User: What surface does this nanobody cover on its target, the symmetrical bis(5'-nucleosyl)-tetraphosphatase from Veillonellaceae?

The target sequence is: MCTQEINERIRQELQQSLSPRRYRHTLGVASAARRLALANGAAADKAETAGLLHDAAKELPLPDMQRLAVQEYGRTLPETIFRTASLLHGYAATTIARERYQIDDDDILKAIAHHTTGAAAMGLLEKIVFMADYIEENRDFEGVETLREITARSLDEGVLAGYDMTILHLLEQHKTIYAGTVTNRNAHLLQMRSQGGRD

The starting nanobody is: QVQLVESGGGLVQPGGSLRLSCVASGFTVSSAGMNWFRQAPGKEREFVAGVKENSDITYYADSVKGRFTVSRDDAKNTVYLQMNSLKPEDTGVYYCKRVDWELALSLWGQGTQVTVSS

Folding the sequences together gives this model.
Amino acid sequence: MCTQEINERIRQELQQSLSPRRYRHTLGVASAARRLALANGAAADKAETAGLLHDAAKELPLPDMQRLAVQEYGRTLPETIFRTASLLHGYAATTIARERYQIDDDDILKAIAHHTTGAAAMGLLEKIVFMADYIEENRDFEGVETLREITARSLDEGVLAGYDMTILHLLEQHKTIYAGTVTNRNAHLLQMRSQGGRD
Amino acid sequence: QVQLVESGGGLVQPGGSLRLSCVASGFTVSSAGMNWFRQAPGKEREFVAGVKENSDITYYADSVKGRFTVSRDDAKNTVYLQMNSLKPEDTGVYYCKRVDWELALSLWGQGTQVTVSS
Repeated sequence: MCTQEINERIRQELQQSLSPRRYRHTLGVASAARRLALANGAAADKAETAGLLHDAAKELPLPDMQRLAVQEYGRTLPETIFRTASLLHGYAATTIARERYQIDDDDILKAIAHHTTGAAAMGLLEKIVFMADYIEENRDFEGVETLREITARSLDEGVLAGYDMTILHLLEQHKTIYAGTVTNRNAHLLQMRSQGGRD
Repeated sequence: QVQLVESGGGLVQPGGSLRLSCVASGFTVSSAGMNWFRQAPGKEREFVAGVKENSDITYYADSVKGRFTVSRDDAKNTVYLQMNSLKPEDTGVYYCKRVDWELALSLWGQGTQVTVSS
């Protein structure tokens, strides 16, 4: 089954399993991920697949997300991720991708897993889906147009801005910050400095 | 080469014990999440027990709590599963799995058969 046939099957099945609002967001992410992939020299069909599946587990109860995540990761995930549905659903969706759709491509699976938390050493497809989730056409939060402009000029600058916006938002709301977000943000910043020349 | 090799399976009577070993090469077992899964005929693989990286924190499926113990011997680069009070329901192929959740990568061993029958 070719990538286009797999993506069409995914769209049809997600339409039946997700709320209309979540499905619309999912299509937006898939479309944004495809465009970012074309602009940045990544495999557009893989970016679309990861975008379609990124929230496949989003509307499941936490215990169901946990059962899915254990199938792929055992009990290795940090307890903060494992107990927090908003952090866990990407990892849970990797089981859906592998078991239901026979997706074994590590780049696709990484992009799904890390789309919320980021990771210390994200590859190109991971960065694309991470940003597509922030900037897809249906997003209308304050600052989204600035984030779209930054990302259009530089994917790496977009990723940094995305981490920073999340951290600033959580601080303003006096909410708990997942420490891994800070660690991942710093790793990304240091990667950018090493690529951009020197001290 | 990064490899996991399970051993120690066999045929045992109900109530018996077995100790499974998972010998790792190409990485240090303490640096990764190490997990045991099992698969009975016609069923999905299911989590059995695990030990977290860089710690002695362990987890168990409800079906094996109090009967199975997972442990790690860093000197031998080996993970063990001590299985006591075995039941026919414990029959299956037991797999060792290394998980790197930050890289979203995993490695399976080839498995070792455990058969519990009278």

Advisor: It covers an exposed loop and the neighbouring helices. Numbering runs sequentially along each chain, with no antibody scheme. The target's loop spans Gly74 to Pro78, with Val70 to Tyr73 before it and Glu79 and Ile81 after it; Tyr91, Lys110 and His114 lie on nearby helices. The nanobody meets this patch with its three CDR loops and its framework. All structures and binding effects here come from computation, not measurement.

User: The first design makes the nanobody replacements Tyr59→Arg/Ser106→Thr. Tyr59, in CDR2, rests on target Arg75 and hydrogen-bonds to Glu79, while Ser106, in CDR3, grazes target Glu72. What happens?

Advisor: Predicted affinity decreases sharply, and no reliable binding pose emerges. An arginine beside target Arg75 might be repelled, but the two replacements cannot be separated. The starting design remains the parent, meaning the best design so far.

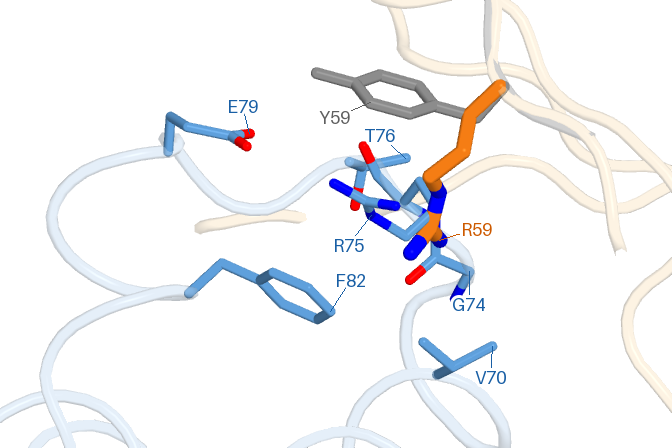
Tyr59→Arg is laid onto the earlier pose near target Arg75 and Glu79, with the old side chain gray, the new one orange and target residues blue. Throughout, dashed lines are the polar contacts of just the one model drawn; only those that persist from model to model count as bonds in the text.

User: What about Lys52→Pro? This CDR2 lysine hydrogen-bonds to the backbone of target Leu77.

Advisor: The modelled interface improves, and this becomes the parent. Proline gives up the hydrogen bond and only brushes target Arg75 and Thr76, so contacts do not explain the gain. Its ring may restrain CDR2 in a useful shape.

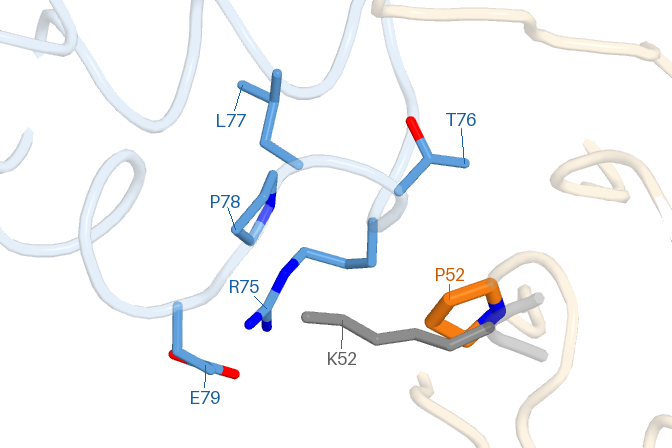
Lys52→Pro is shown beside target Arg75 through Glu79.

User: Next is Pro52→Thr/Tyr59→Ser/Leu103→Phe. Pro52 brushes the target loop, Tyr59 touches target Arg75 and Glu79, and Leu103, in CDR3, skims target Lys110 and His114.

Advisor: The predicted effect is strongly negative, so the parent stays. With no dependable pose to inspect, the cause could lie in a looser CDR2, lost packing on target Arg75, or extra bulk in CDR3.

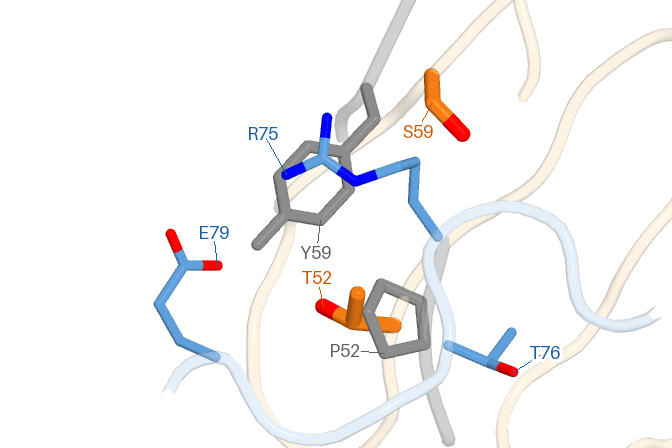
Tyr59→Ser and Pro52→Thr appear with target Arg75, Thr76 and Glu79.

User: And Asn35→Gly/Tyr59→Phe/Glu102→Arg? Asn35, in CDR1, hydrogen-bonds to the backbone of target Arg75. Tyr59 has the same partners as before, and the backbone of Glu102, in CDR3, bonds to target His114.

Advisor: This design is predicted to bind more weakly and is set aside. Gly35 makes no lasting contact, Phe59 still rests on target Arg75 but lacks the hydroxyl that reached Glu79, and framework Phe37 loses target Gly74. Arg102 keeps the backbone bond. A weaker hold on the target loop is a plausible cause, though no replacement is isolated.

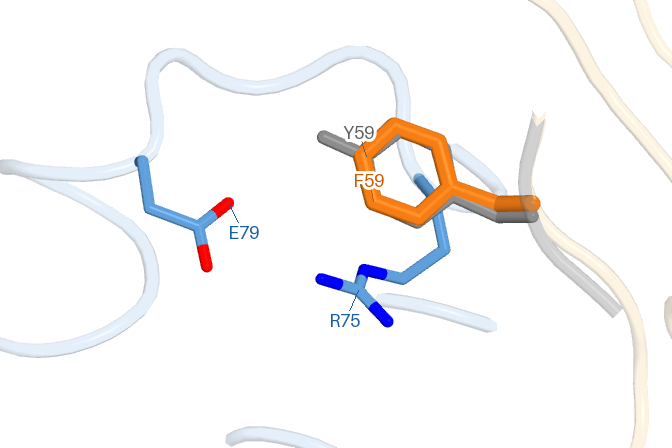
Tyr59→Phe is drawn next to target Arg75 and Glu79.

User: What does Ser55→Thr do, at a CDR2 position with no stable target contact?

Advisor: Predicted affinity is essentially unchanged, and the parent stays. Threonine makes no stable contact either, so its added methyl group probably has nothing to act on.

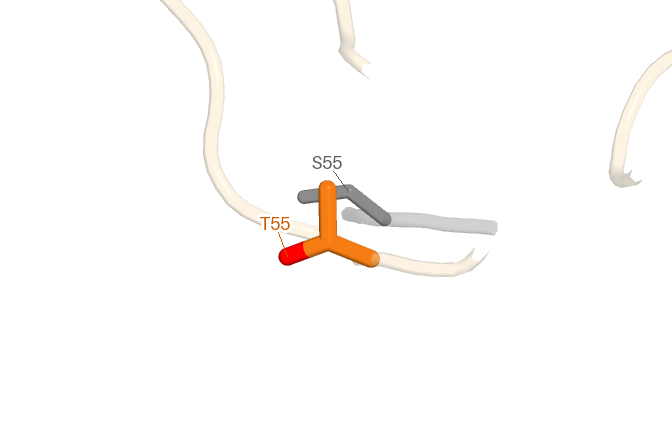
Ser55→Thr is shown with no target residue close enough to draw.

User: Now take Pro52→Lys/Ser55→Thr/Ala104→Gly. Pro52 lightly touches target Arg75 and Thr76, Ser55 has no steady partner, and Ala104, in CDR3, sits against target Lys110.

Advisor: There is a predicted gain, and all three carry forward. Lys52 recovers its bond to the target Leu77 backbone, and Gly104 just grazes target Lys110 and His114. Nanobody Asn35 gains a hydrogen bond to target Thr76, while Glu102 loses its backbone bond to target His114. Since proline beat lysine earlier and Thr55 alone was neutral, glycine may be letting CDR3 settle differently, but it is not tested alone.

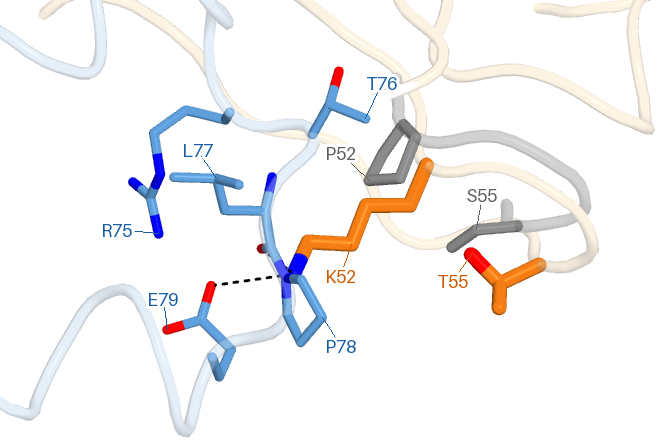
Pro52→Lys and Ser55→Thr are shown with target Arg75 through Glu79.

User: How does Leu103→Asn fare? The leucine makes only glancing contact with target Lys110.

Advisor: Predicted affinity increases, making this the new parent. Asparagine touches Lys110 just as lightly, so the contacts offer no explanation. An effect on the shape of CDR3 is possible.

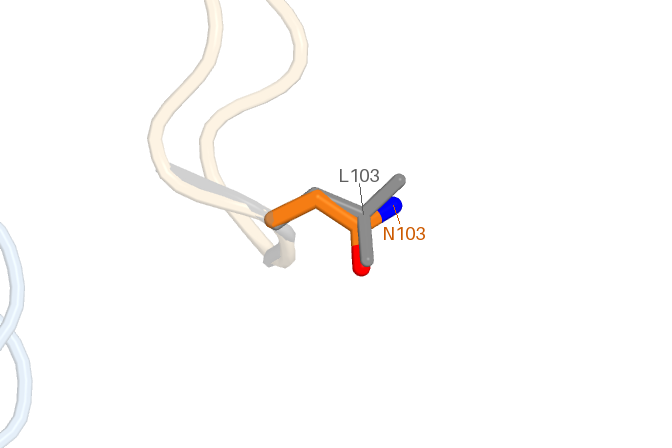
Leu103→Asn is pictured with no target residue near enough to include.

User: What about Tyr59→Trp? In this parent, the tyrosine lies against target Arg75 and Glu79 and hydrogen-bonds to the latter.

Advisor: The modelled interface deteriorates, and the parent stays. Tryptophan keeps only target Arg75. Nanobody Asn35 also loses target Thr76, and Lys52 loses both its bond to the target Leu77 backbone and a salt bridge with Glu79. The larger ring may nudge the target loop away from these neighbours.

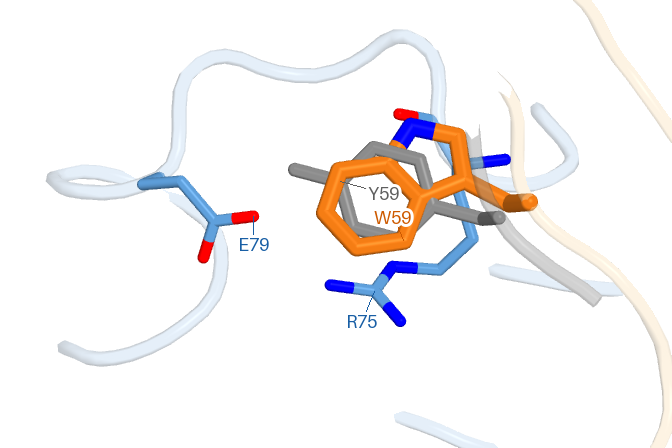
Tyr59→Trp appears beside target Arg75 and Glu79.

User: Consider Trp101→Tyr/Glu102→Ser/Gly104→Phe, all in CDR3. Trp101 nestles among target Tyr73, Thr76, Leu77, Pro78, Ile81 and Tyr91, with its backbone bonded to His114. Glu102 skims target His114 and Ala119, and Gly104 skims Lys110 and His114.

Advisor: The result is a large predicted loss, and the design is dropped. Tyr101 keeps the backbone bond but no longer reaches target Thr76, Ile81 or Tyr91. Ser102 remains peripheral. Phe104 presses on target Glu72, Tyr73, Leu109, Lys110 and Ala113, and framework Arg45 gains a backbone bond to target Gln71. These additions do not rescue the design, perhaps because tyrosine underfills the hydrophobic pocket or phenylalanine displaces CDR3.

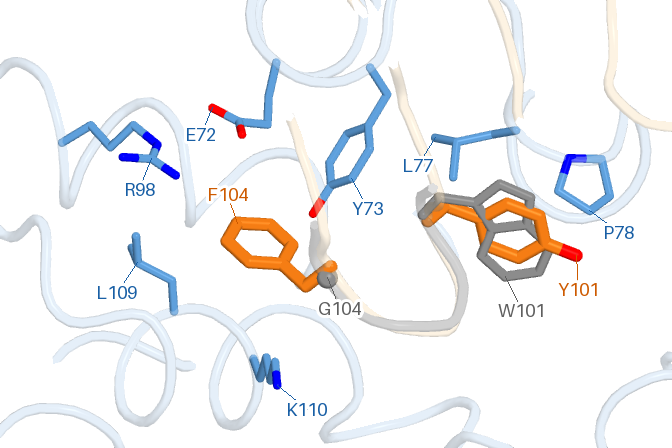
Trp101→Tyr and Gly104→Phe are shown among target Glu72, Tyr73, Leu77, Pro78, Leu109 and Lys110.

User: And Tyr59→Trp/Lys97→Arg/Glu102→Ser? Tyr59 contacts target Arg75 and Glu79, Lys97 in CDR3 hydrogen-bonds to the target Glu72 backbone, and Glu102 grazes target His114 and Ala119.

Advisor: It is predicted to bind far more weakly, with no trustworthy pose, so the parent stands. Trp59 alone was milder, which suggests the other replacements add to the damage. Arginine's broader tip may fit poorly where lysine meets the target backbone.

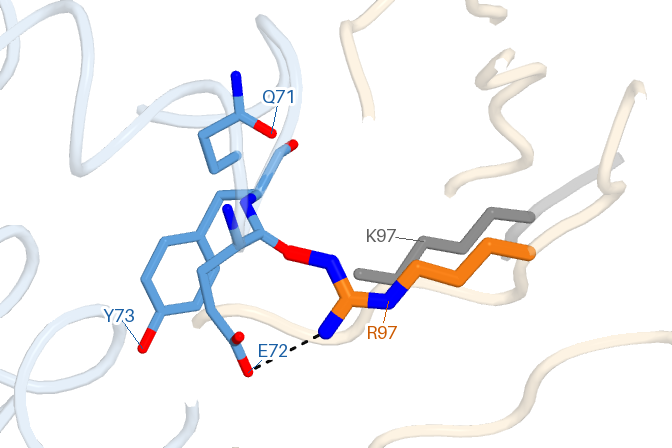
Lys97→Arg is drawn with target Gln71, Glu72 and Tyr73.

User: What follows from Asn35→Tyr/Asn103→Tyr? Asn35 bonds to target Thr76 and the Arg75 backbone, while Asn103 just reaches target Lys110.

Advisor: The modelled interface deteriorates badly, and neither is kept. No convincing pose is found. A large ring probably struggles to fit where the short Asn35 meets the target loop, though Tyr103 may share the blame.

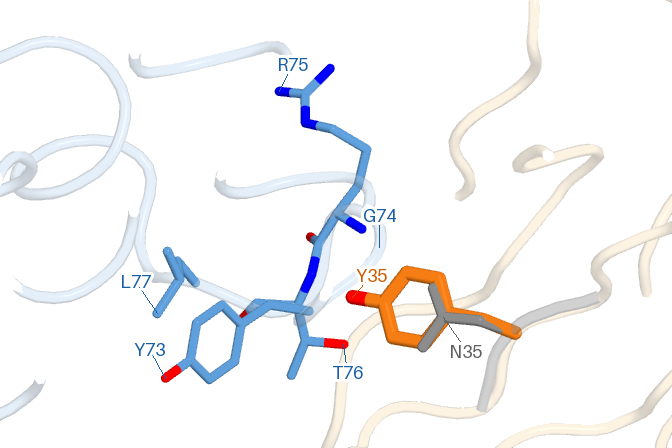
Asn35→Tyr is overlaid on the earlier pose beside target Tyr73 through Leu77.

User: Then there is Tyr59→Ala/Val99→Leu/Trp101→Met. Tyr59 contacts target Arg75 and Glu79, Val99 in CDR3 rests on target Tyr73 and Thr76, and Trp101 occupies the pocket beside them.

Advisor: Predicted affinity decreases steeply, leaving the parent in place. The pose is too uncertain to read. Flexible methionine may be a poor substitute for tryptophan's broad ring, but two other packing positions change with it.

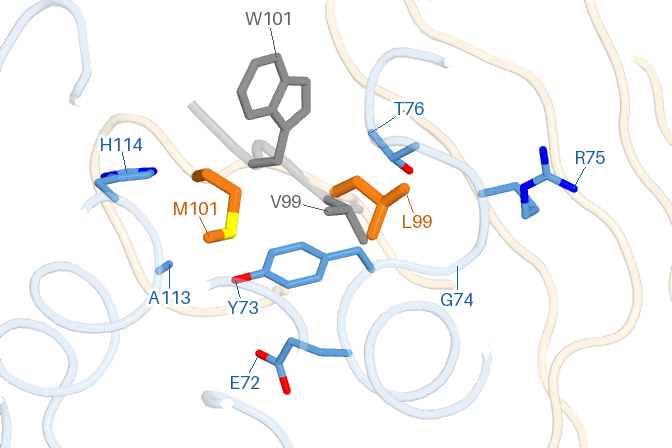
Trp101→Met and Val99→Leu are placed on the earlier pose near target Tyr73, Thr76 and His114.

User: What about Lys52→Phe? The lysine bonds to the target Leu77 backbone and forms a salt bridge with Glu79.

Advisor: The predicted effect is heavily negative, with no credible pose, and lysine stays. Phenylalanine can make neither polar interaction. Proline could not either, yet did well in an earlier parent, so the aromatic bulk is the likelier problem.

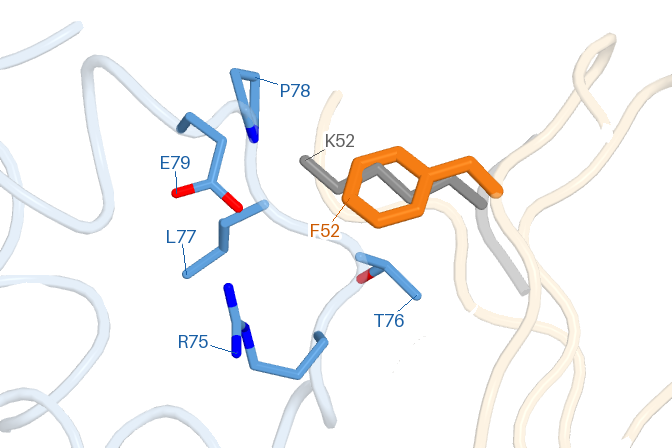
Lys52→Phe is shown against target Arg75 through Glu79.

User: And Asn103→Ser, where asparagine only brushes target Lys110?

Advisor: This brings a large predicted loss, so asparagine is retained. Serine grazes target Lys110 and His114. Nanobody Glu102 regains its backbone bond to target His114, while Asn35 loses target Thr76. That reverses the exchange seen when Gly104 arrived and may signal a shift in CDR3, but it hardly explains the size of the loss.

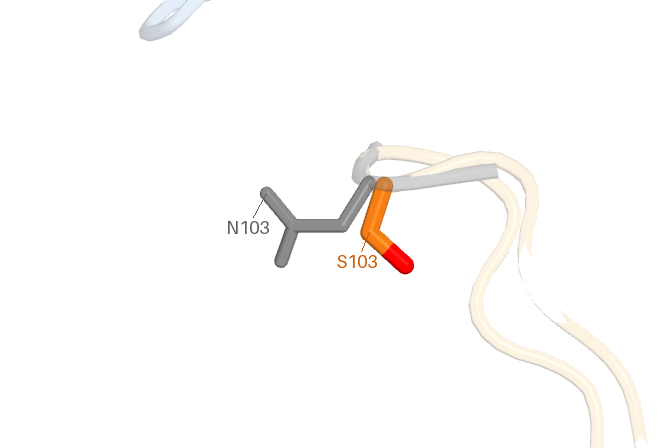
Asn103→Ser appears with no target residue within drawing range.

User: How does Tyr59→Asn/Glu102→Gln do? Tyr59 lies on target Arg75 and Glu79, hydrogen-bonding to Glu79, and Glu102 lightly touches target His114 and Ala119.

Advisor: It is predicted to bind more tightly and becomes the parent. Asn59 keeps target Arg75 but gives up Glu79, so that hydrogen bond is dispensable here. Gln102 makes the same faint contacts as glutamate. A smaller residue at 59 may leave room for nanobody Lys52, which now also bonds to the target Arg75 backbone, or removing the charge at 102 may help.

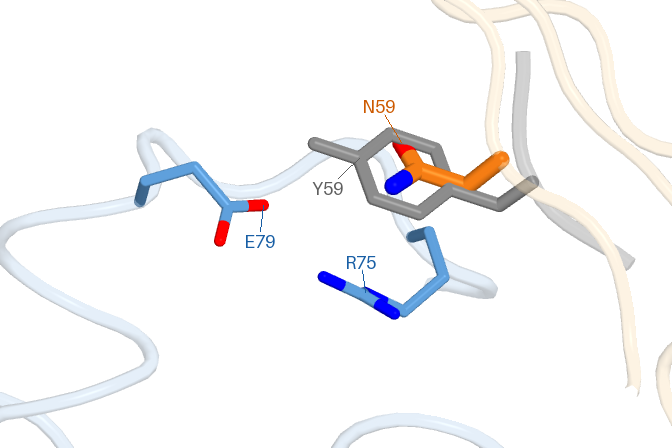
Tyr59→Asn is shown with target Arg75 and Glu79.

User: Which design is best overall, and what does this target want?

Advisor: That last one, carrying Ser55→Thr/Tyr59→Asn/Glu102→Gln/Leu103→Asn/Ala104→Gly. Its modelled interface is confident and much improved over the start.

Its sequence is: QVQLVESGGGLVQPGGSLRLSCVASGFTVSSAGMNWFRQAPGKEREFVAGVKENTDITNYADSVKGRFTVSRDDAKNTVYLQMNSLKPEDTGVYYCKRVDWQNGLSLWGQGTQVTVSS

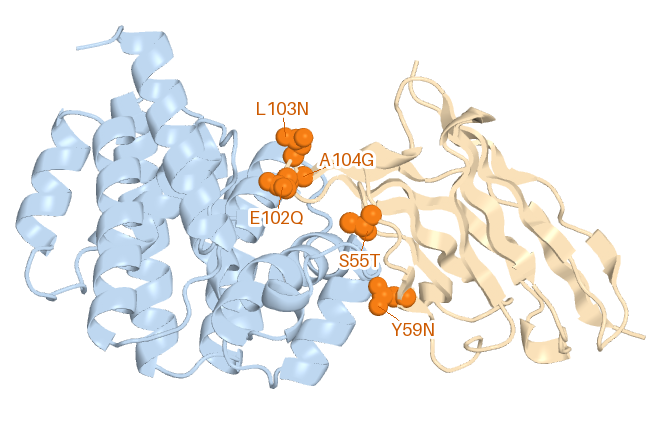
The whole final complex has the target in pale blue, the nanobody in pale orange and side chains that differ from the start as orange spheres.

The predictions favor a binder that holds the target's exposed backbone with polar groups: Asn35 at target Arg75 and Thr76, Lys97 at target Glu72, and Lys52 at target Arg75 and Leu77, its charge paired with Glu79. Hydrophobic packing comes from nanobody Trp101 in the pocket lined by target Tyr73, Leu77, Pro78, Ile81 and Tyr91, with Val99 alongside and framework Phe37 and Phe47 around target Gly74. Of these binder positions, only 52 is varied alone, so the rest are supported by contacts and, for some, combined replacements.

At the nanobody's edges, the predictions favor asparagine at 103, glycine at 104 in the combination tried, and Asn59 together with Gln102, while 55 accepts serine or threonine. They argue against phenylalanine at 52, tryptophan at 59 and serine at 103, and less directly against large rings at 35 or 104 and a smaller side chain at 101.